# Minibinder variants against a Paenibacillus GCN5-like N-acetyltransferase

A tryptophan in a short loop between helices marked this site on the target, a GCN5-like N-acetyltransferase from Paenibacillus. The binder was a 72-residue miniprotein. All structures and binding outcomes described here were computed, and nothing was measured.

Target sequence: MRMEPVRPEDEALLYSLYAGSRQEELDTWGWEPQARDLFLSMQYRLQQQSYRSQYPESDHRIIVHEEQRVGHVRIDRSGDDLRLVDLSLLPAWRGRGIGTQLLRELQMEAGAAGRCIRLSVLEGSPAARLYERLGFETVGQPSVYHQMRWKP

Starting binder sequence: MDEKLQLAIEMLALVEFLMKHYKGRDAEAYEILKRHRKKLKYMIKNFEKNGITYEQAAELYNGLYIIIKEHS

Computed backbone of the complex, before any changes:
């Protein structure tokens, strides 16, 4: 597994990763395909702009595994702690230890620098369970999105 | 076209679709969407004078998301 810089050609992959994370929820709404696509496209663009505005120095990489572009990760290292801004994998590549390997590598980086890792995760998601297994703890006031932190 | 103006125009199109979807099905959702439509039309009409920020676009989107979640 390696990480490569995002290229303009990766936009379709990034959109697919985003849309896939929302598919189950949207399936319950009963909308025509055009309305669903419009909603997802707007939501995706707003998220990307929010990341650029909040984390302008963040490092955005494509995850390459077995010579395939399977996911992405965005890490902000500009603050006192590292922030895992976003991490996702295509469905076919989940549950294979790729996310675990990436997070352990991030933990080694943070630990060597004496820094914590922070993230936000949707309550009850499979990702939350992974973070807990890797030693992340919930911090602050709970909401729809939990704030979590790992201490070296 | 300015990206924020384009987002507002697309958001207006979504609101009009959702108004059709909820008409006769959910009067509360319909009336909230009607207010969103009015605000979006105002923002688009006044774009050259006032601009639109990503914060404004995000707030409107979040409001729509809440309507959808509560009424779907």
């Amino acid at each position: 597994m390696r990480m490569e810089p995002v290229r303009p050609e990766d936009e379709a992959l990034l959109y697919s990763l985003y849309a896939g994370s929302r598919q189950e929820e949207l399936d319950t709404w009963g909308w025509e395909p055009q309305a669903r696509d419009l909603f997802l496209s707007m939501q995706y663009r707003l998220q990307q702009q929010s990341y650029r505005s909040q984390y302008p120095e963040s490092d955005h990489r494509i995850i390459v595994h077995e010579e395939q572009r399977v996911g992405h990760v965005r890490i902000d290292r500009s603050g006192d702690d590292l922030r895992l801004v976003d991490l996702s994998l295509l469905p076919a590549w989940r549950g294979r230890g790729i996310g675990t390997q990436l997070l352990r590598e991030l933990q080694m980086e943070a630990g060597a620098a004496g820094r914590c890792i922070r993230l936000s995760v949707l309550e009850g998601s499979p990702a939350a369970r992974l973070y807990e297994r890797l030693g992340f703890e919930t911090v602050g006031q709970p909401s729809v999105y939990h704030q979590m932190r790992w201490k070296p | 076209m300015d990206e924020k103006l384009q987002l507002a125009i697309e958001m207006l199109a979504l609101v009009e679709f959702l108004m059709k979807h909820y008409k006769g099905r959910d009067a509360e959702a319909y009336e909230i969407l009607k207010r969103h439509r009015k605000k979006l039309k105002y923002m688009i009409k006044n774009f050259e004078k006032n601009g639109i920020t990503y914060e404004q676009a995000a707030e409107l989107y979040n409001g729509l998301y809440i309507i959808i979640k509560e009424h779907s």

The target's loop tryptophan, Trp31, formed a hydrophobic surface with Trp29, Phe39, Met42 and Leu46, bordered by the charged Glu25 and Arg45. The binder met it mainly with Leu7, Glu10, Met11, Leu14, Phe17 and Leu18 on helix 1, and Tyr54, Tyr61, Tyr65, Ile68 and Lys69 on helix 3. Each variant carried one binder mutation and was compared with the reference, meaning the best design up to that point.

## 1. Ile68→Gly

Ile68→Gly, on helix 3, scored far above the starting design. Isoleucine had rested against the target's Trp29, Trp31 and Phe39, whereas glycine only grazed the tryptophans. Elsewhere, binder Tyr22 gained a hydrogen bond to target Trp31, and binder Glu3 a salt bridge to target Arg52, while packing along helix 1 shifted. Removing the branched side chain may have let the binder settle better around the bulky rings. This variant became the reference.

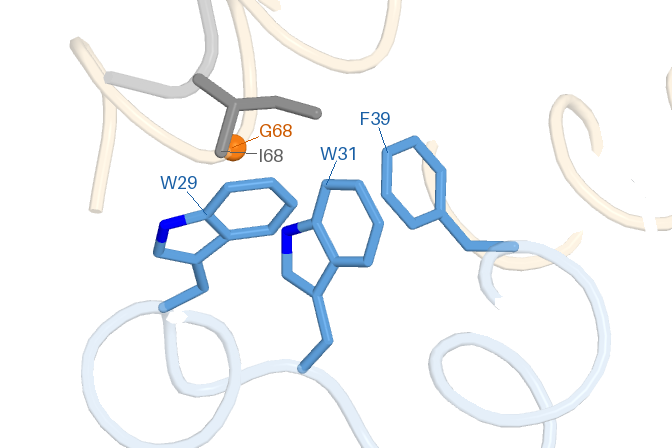
Ile68→Gly, with the old side chain in gray, the new residue in orange, and target Trp29, Trp31 and Phe39 in blue. Here and below, any dashes link polar atoms that lie close in one sampled model; the text counts only contacts that most of the models share.

## 2. Glu10→Tyr

With Glu10→Tyr on helix 1, the design was less likely to bind, by the model, and the mutation was dropped. Glutamate had formed a salt bridge with the target's Arg45, while tyrosine simply lay against that arginine. Ring packing was apparently a poor substitute for a polar interaction with the charged group.

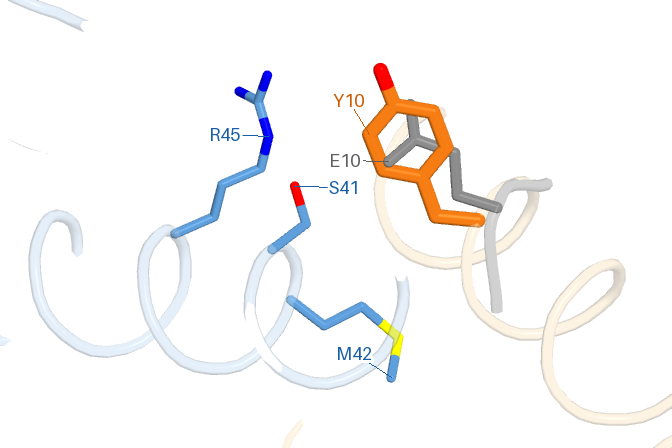
Glu10→Tyr beside target Ser41, Met42 and Arg45.

## 3. Tyr22→Ile

Tyr22→Ile, on helix 1, scored far below the reference and was set aside. Tyrosine had hydrogen-bonded to the target's Trp31, which a shorter, purely hydrocarbon side chain cannot do. That loss was a plausible cause, but the model could not place this variant reliably, leaving no new contacts to examine.

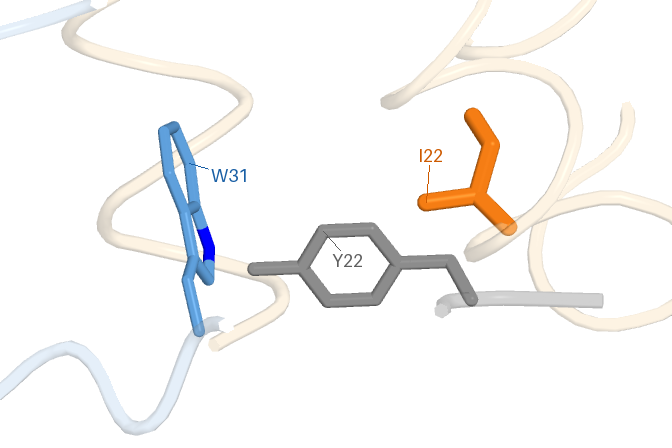
Tyr22→Ile and the target's Trp31.

## 4. Gly68→Ala

Gly68→Ala left the design about as likely to bind, by the model. Alanine's methyl group made fuller contact with the target's Trp29 and Trp31 than glycine had. There seemed to be room for a very small side chain, although neither the added contact nor alanine's greater helix propensity brought an advantage. Glycine stayed.

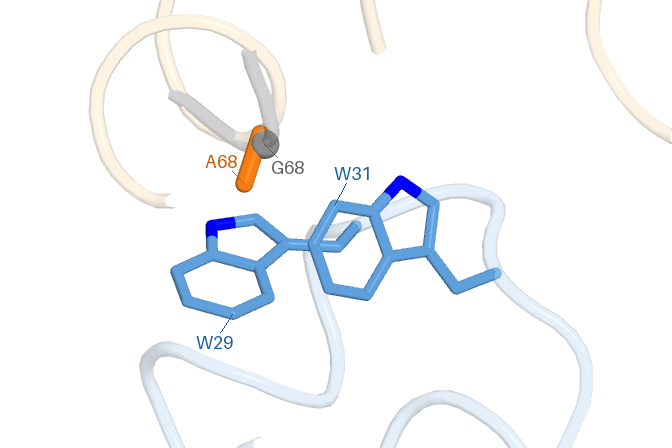
Gly68→Ala next to target Trp29 and Trp31.

## 5. Tyr22→Leu

The model rated Tyr22→Leu far less likely to bind than the reference. The hydrogen bond to target Trp31 disappeared, and leucine found no consistent partner. Binder Phe17 and His21 picked up contacts with target Glu32, while binder Lys69 lost its salt bridge to target Glu25. Together with the isoleucine result, this suggested that position 22 needed tyrosine's reach, ring or hydroxyl, and tyrosine was retained.

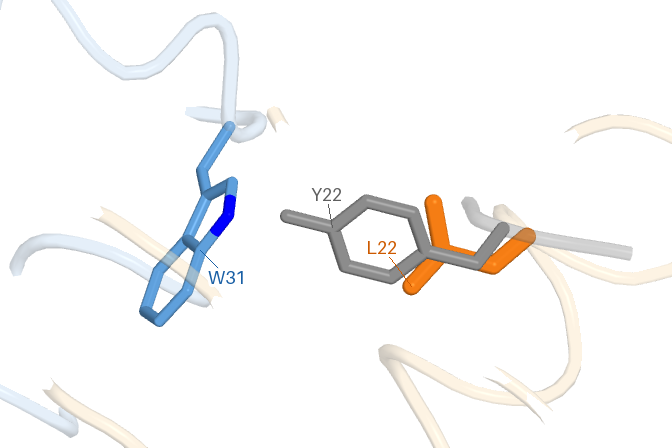
Tyr22→Leu shown with target Trp31.

## 6. Lys69→Thr

Lys69→Thr, late in helix 3, scored about level with the reference. Threonine preserved lysine's contact with the target's Trp29 but gave up the salt bridge to its Glu25. That charge pair probably contributed little, as is common where water competes for both partners. The reference was unchanged.

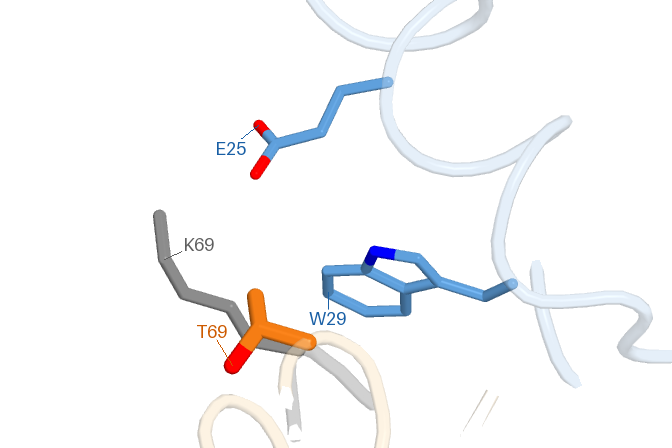
Lys69→Thr near target Glu25 and Trp29.

## 7. Ser72→Leu

At the binder's C-terminus, Ser72→Leu made no appreciable difference to the predicted likelihood of binding. Serine had touched the target's Trp29 and hydrogen-bonded to its backbone. Leucine held no lasting contact, and the salt bridge from binder Lys69 to target Glu25 also went. Chain ends often fray, which may explain why serine's interactions were dispensable. The mutation was not carried forward.

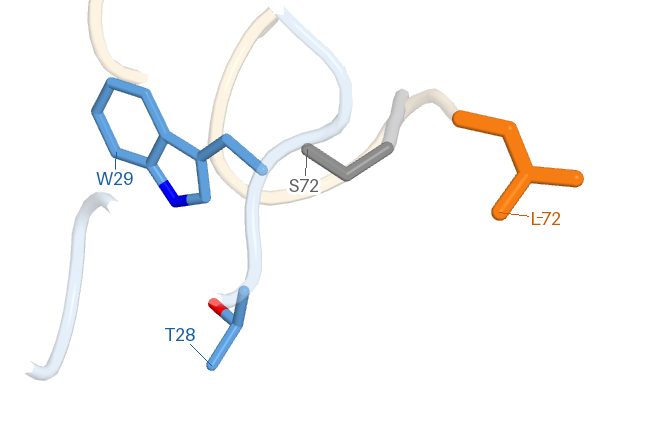
Ser72→Leu with target Thr28 and Trp29.

## 8. Gly68→Leu

Gly68→Leu fell far below the reference, which kept its glycine. That residue had just brushed the target's Trp29 and Trp31, and with leucine there was no dependable model of the complex. Crowding was the likely explanation, since the similarly sized isoleucine had also fared much worse than glycine, while alanine was tolerated.

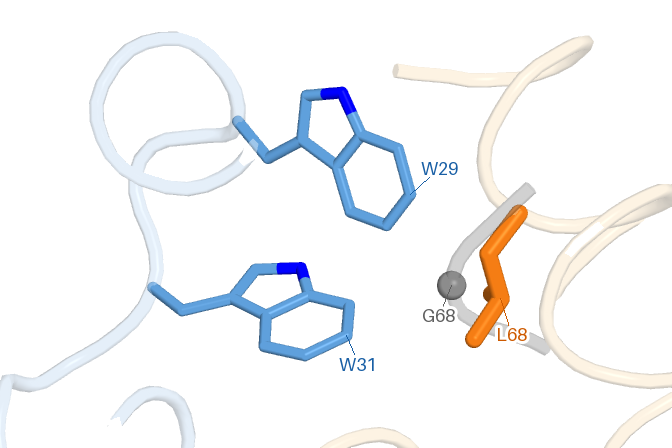
Gly68→Leu alongside target Trp29 and Trp31.

## 9. Tyr61→Leu

Tyr61→Leu, midway along helix 3, made the design more likely to bind, by the model. Leucine kept tyrosine's contacts with the target's Phe39, Gln43 and Leu46 and added its Met42, while giving up the hydrogen bond to Gln43. Binder Phe17 shifted from target Gln34 to Glu32 and Ala35, and binder Leu7 and Lys69 parted from target Arg45 and Glu25, respectively.

A compact aliphatic side chain seemingly fitted this largely nonpolar helix face well enough to outweigh the losses. The variant, carrying both Gly68 and Leu61, became the reference.

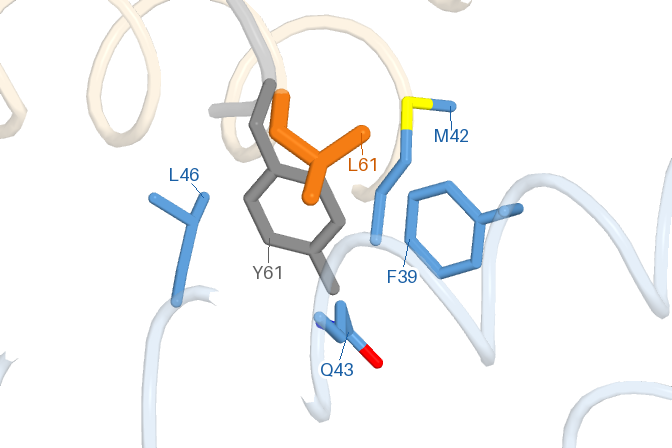
Tyr61→Leu among target Phe39, Met42, Gln43 and Leu46.

## 10. Gly68→Asn

Gly68→Asn scored below the new reference and was discarded. Asparagine engaged the target's Trp29 and Trp31 more fully than glycine and hydrogen-bonded to Trp31. However, binder Tyr22 lost its own bond to that tryptophan, and binder Leu64 came away from target Phe39. A side chain larger than alanine again appeared to disturb the fit, even when it made a hydrogen bond.

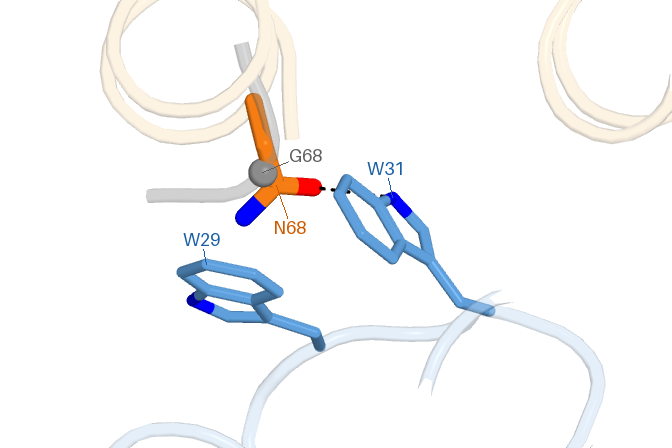
Gly68→Asn beside the target's Trp29 and Trp31.

## 11. Tyr65→Lys

The model found Tyr65→Lys, on helix 3, about as likely to bind as the reference. Lysine lost tyrosine's hydrogen bond and packing with target Glu25 but still lay against target Trp29 and Phe39. Binder Lys69 meanwhile regained its salt bridge to Glu25. The hydrocarbon portion of the new lysine may have stood in for the aromatic ring. Tyr65 remained in place.

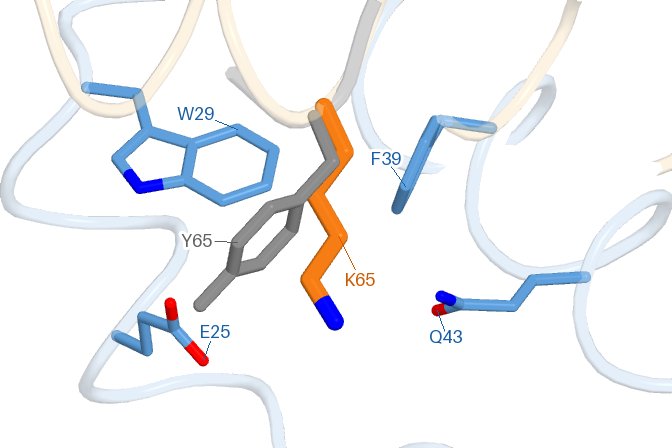
Tyr65→Lys with target Glu25, Trp29, Phe39 and Gln43.

## 12. Leu18→Phe

On helix 1, Leu18→Phe scored below the reference and was not kept. Phenylalanine maintained leucine's contact with target Trp31 and also reached target Ala35. At the same time, binder Phe17 lost target Glu32, and binder Leu64 lost target Phe39. The larger, more rigid side chain may have gained its contact at the expense of neighboring packing.

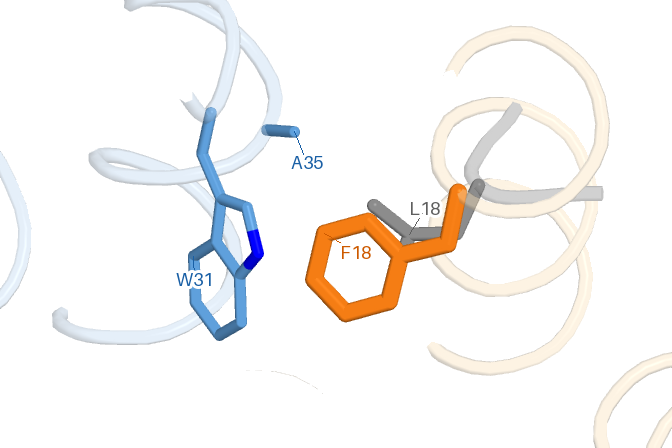
Leu18→Phe near target Trp31 and Ala35.

## 13. Ala58→Ser

Ala58→Ser, on helix 3, roughly tied with the reference. Both side chains made only glancing contact with the target's Leu46, so the added hydroxyl presumably had little to gain or disrupt. Alanine was retained.

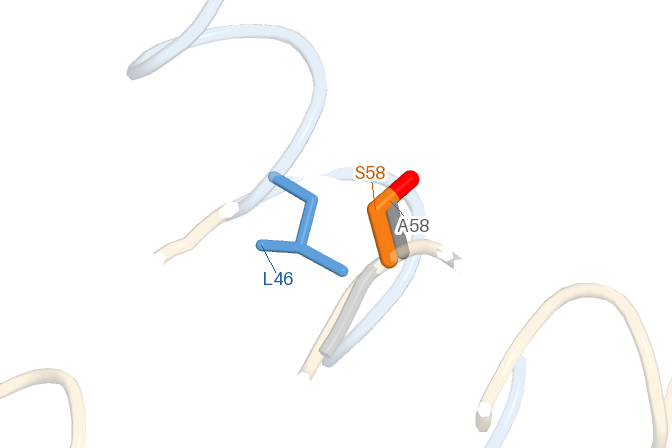
Ala58→Ser and target Leu46.

## 14. Leu64→Trp

Leu64→Trp, also on helix 3, lowered the modelled likelihood of binding. Leucine had sat against the target's Phe39, but tryptophan, despite its size, only skimmed that ring and target Trp31. New contacts appeared elsewhere, from binder His21 to target Gly30 and from binder Tyr54 and Ala57 to target Leu46. These suggested that the binder had shifted to accommodate an ill-fitting indole. The reference stood.

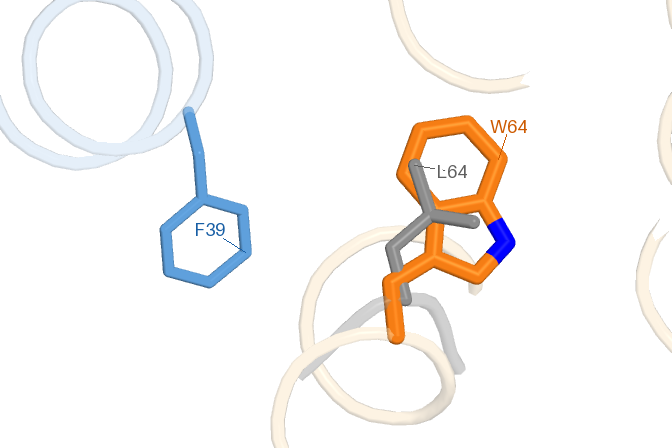
Leu64→Trp next to target Phe39.

## 15. Tyr54→Thr

With Tyr54→Thr, early in helix 3, the design scored much like the reference. Tyrosine's packing against target Gln49 gave way to faint contact with target Leu46 and Ser50. Binder Glu3 now met Gln49 and binder Ala57 met Leu46, perhaps compensating at this edge of the interface. The mutation was not adopted.

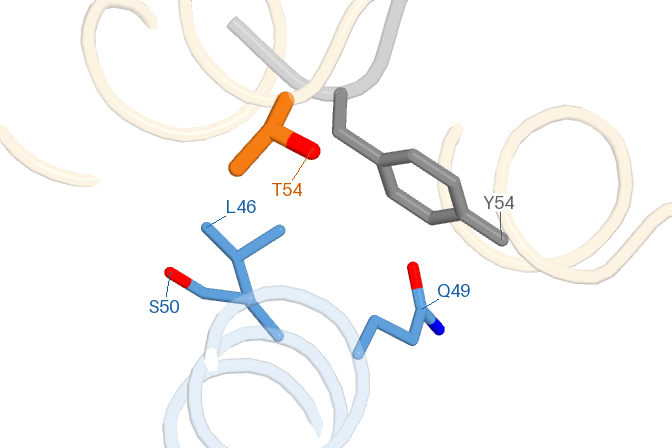
Tyr54→Thr with target Leu46, Gln49 and Ser50.

## 16. Leu64→Arg

Leu64→Arg was far less likely to bind, by the model, and leucine stayed. The variant yielded no trustworthy bound arrangement, so its contacts could not explain the result. Because leucine had faced the target's Phe39, a reasonable inference was that a long, charged side chain was costly to bury there. Along with the tryptophan result, this pointed to a preference for moderate size and nonpolar character.

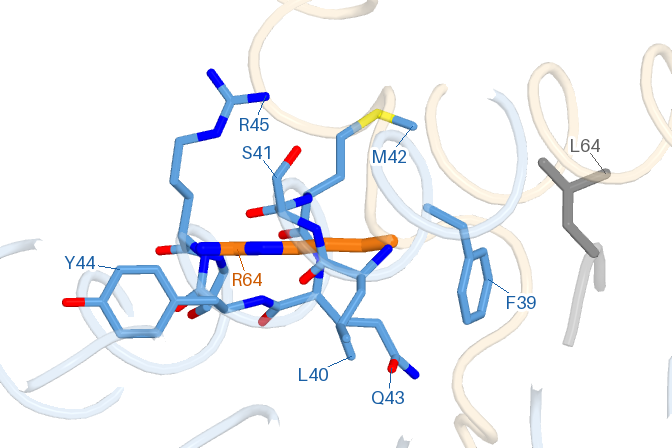
Leu64→Arg overlaid on the reference's pose, with target residues Phe39 through Leu46.

## 17. Glu3→Gln

Near the start of helix 1, Glu3→Gln scored on a par with the reference. Glutamate's earlier salt bridge to target Arg52 was absent from this reference, and both glutamate and glutamine had only marginal contact with target Gln49 and Arg52. The charge seemed unimportant at so peripheral a position, and Glu3 was left as it was.

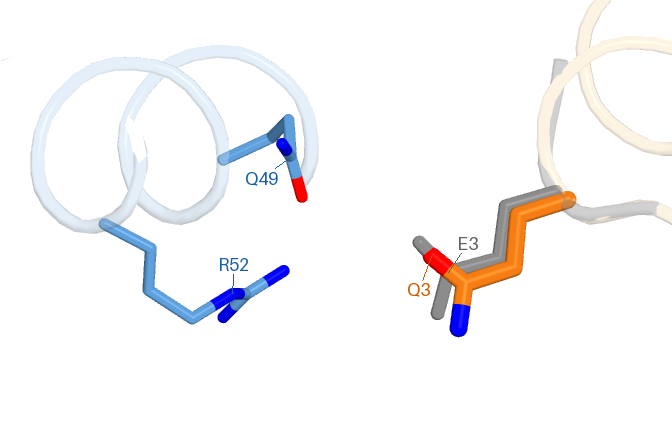
Glu3→Gln near target Gln49 and Arg52.

## 18. Glu10→Gln

Glu10→Gln left the predicted likelihood of binding essentially unchanged, and the reference was kept. A hydrogen bond to the target's Arg45 replaced the salt bridge, and binder Leu7 gained contact with the same arginine. Since tyrosine had offered only packing and scored lower, a polar bond to Arg45 appeared to matter more than a formal negative charge.

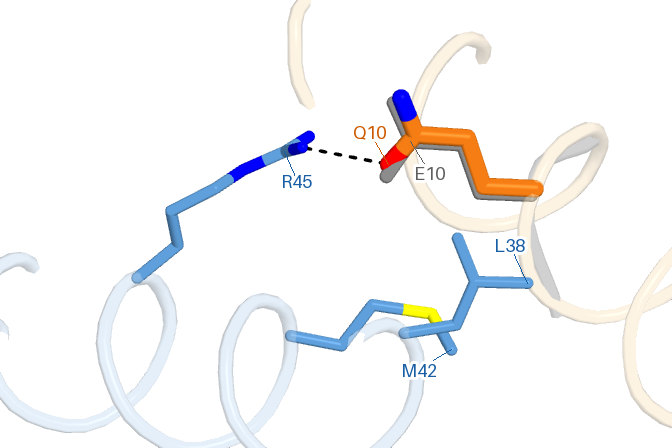
Glu10→Gln beside target Leu38, Met42 and Arg45.

## The final design and what the predictions favored

The best design overall was variant 9, which combined Ile68→Gly and Tyr61→Leu. It scored far above the start, and its interface was predicted with confidence.

Final binder sequence: MDEKLQLAIEMLALVEFLMKHYKGRDAEAYEILKRHRKKLKYMIKNFEKNGITYEQAAELLNGLYIIGKEHS

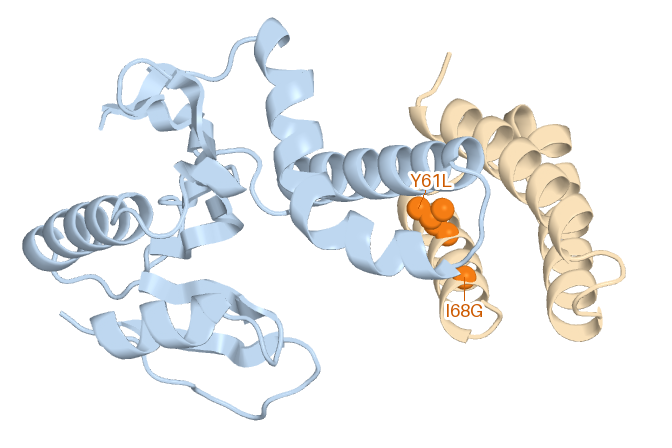
The whole final complex, with the target in pale blue, the binder in pale orange, and side chains that differ from the start as orange spheres.

The predictions favored medium-sized nonpolar side chains against the target's Phe39, Met42 and Leu46. Leucine scored above tyrosine at binder position 61, and above tryptophan and arginine at 64. Binder Leu7, Met11 and Leu14 completed this surface, with Phe17 nearby, although none of those was varied.

Around the target's Trp29 and Trp31, the model preferred glycine or alanine at binder position 68, leucine over phenylalanine at 18, and a tyrosine at 22 that hydrogen-bonded to Trp31. Opposite target Arg45, it favored a polar partner at binder position 10, either glutamate or glutamine. Binder positions 3, 54, 58, 65, 69 and 72 each tolerated the one substitution tried.

By these predictions, the changes to avoid were side chains larger than alanine at binder position 68, aliphatic replacements at 22, bulky rings at 10, 18 or 64, and arginine at 64. The site appeared to want close hydrophobic packing along its helix and room beside its tryptophans.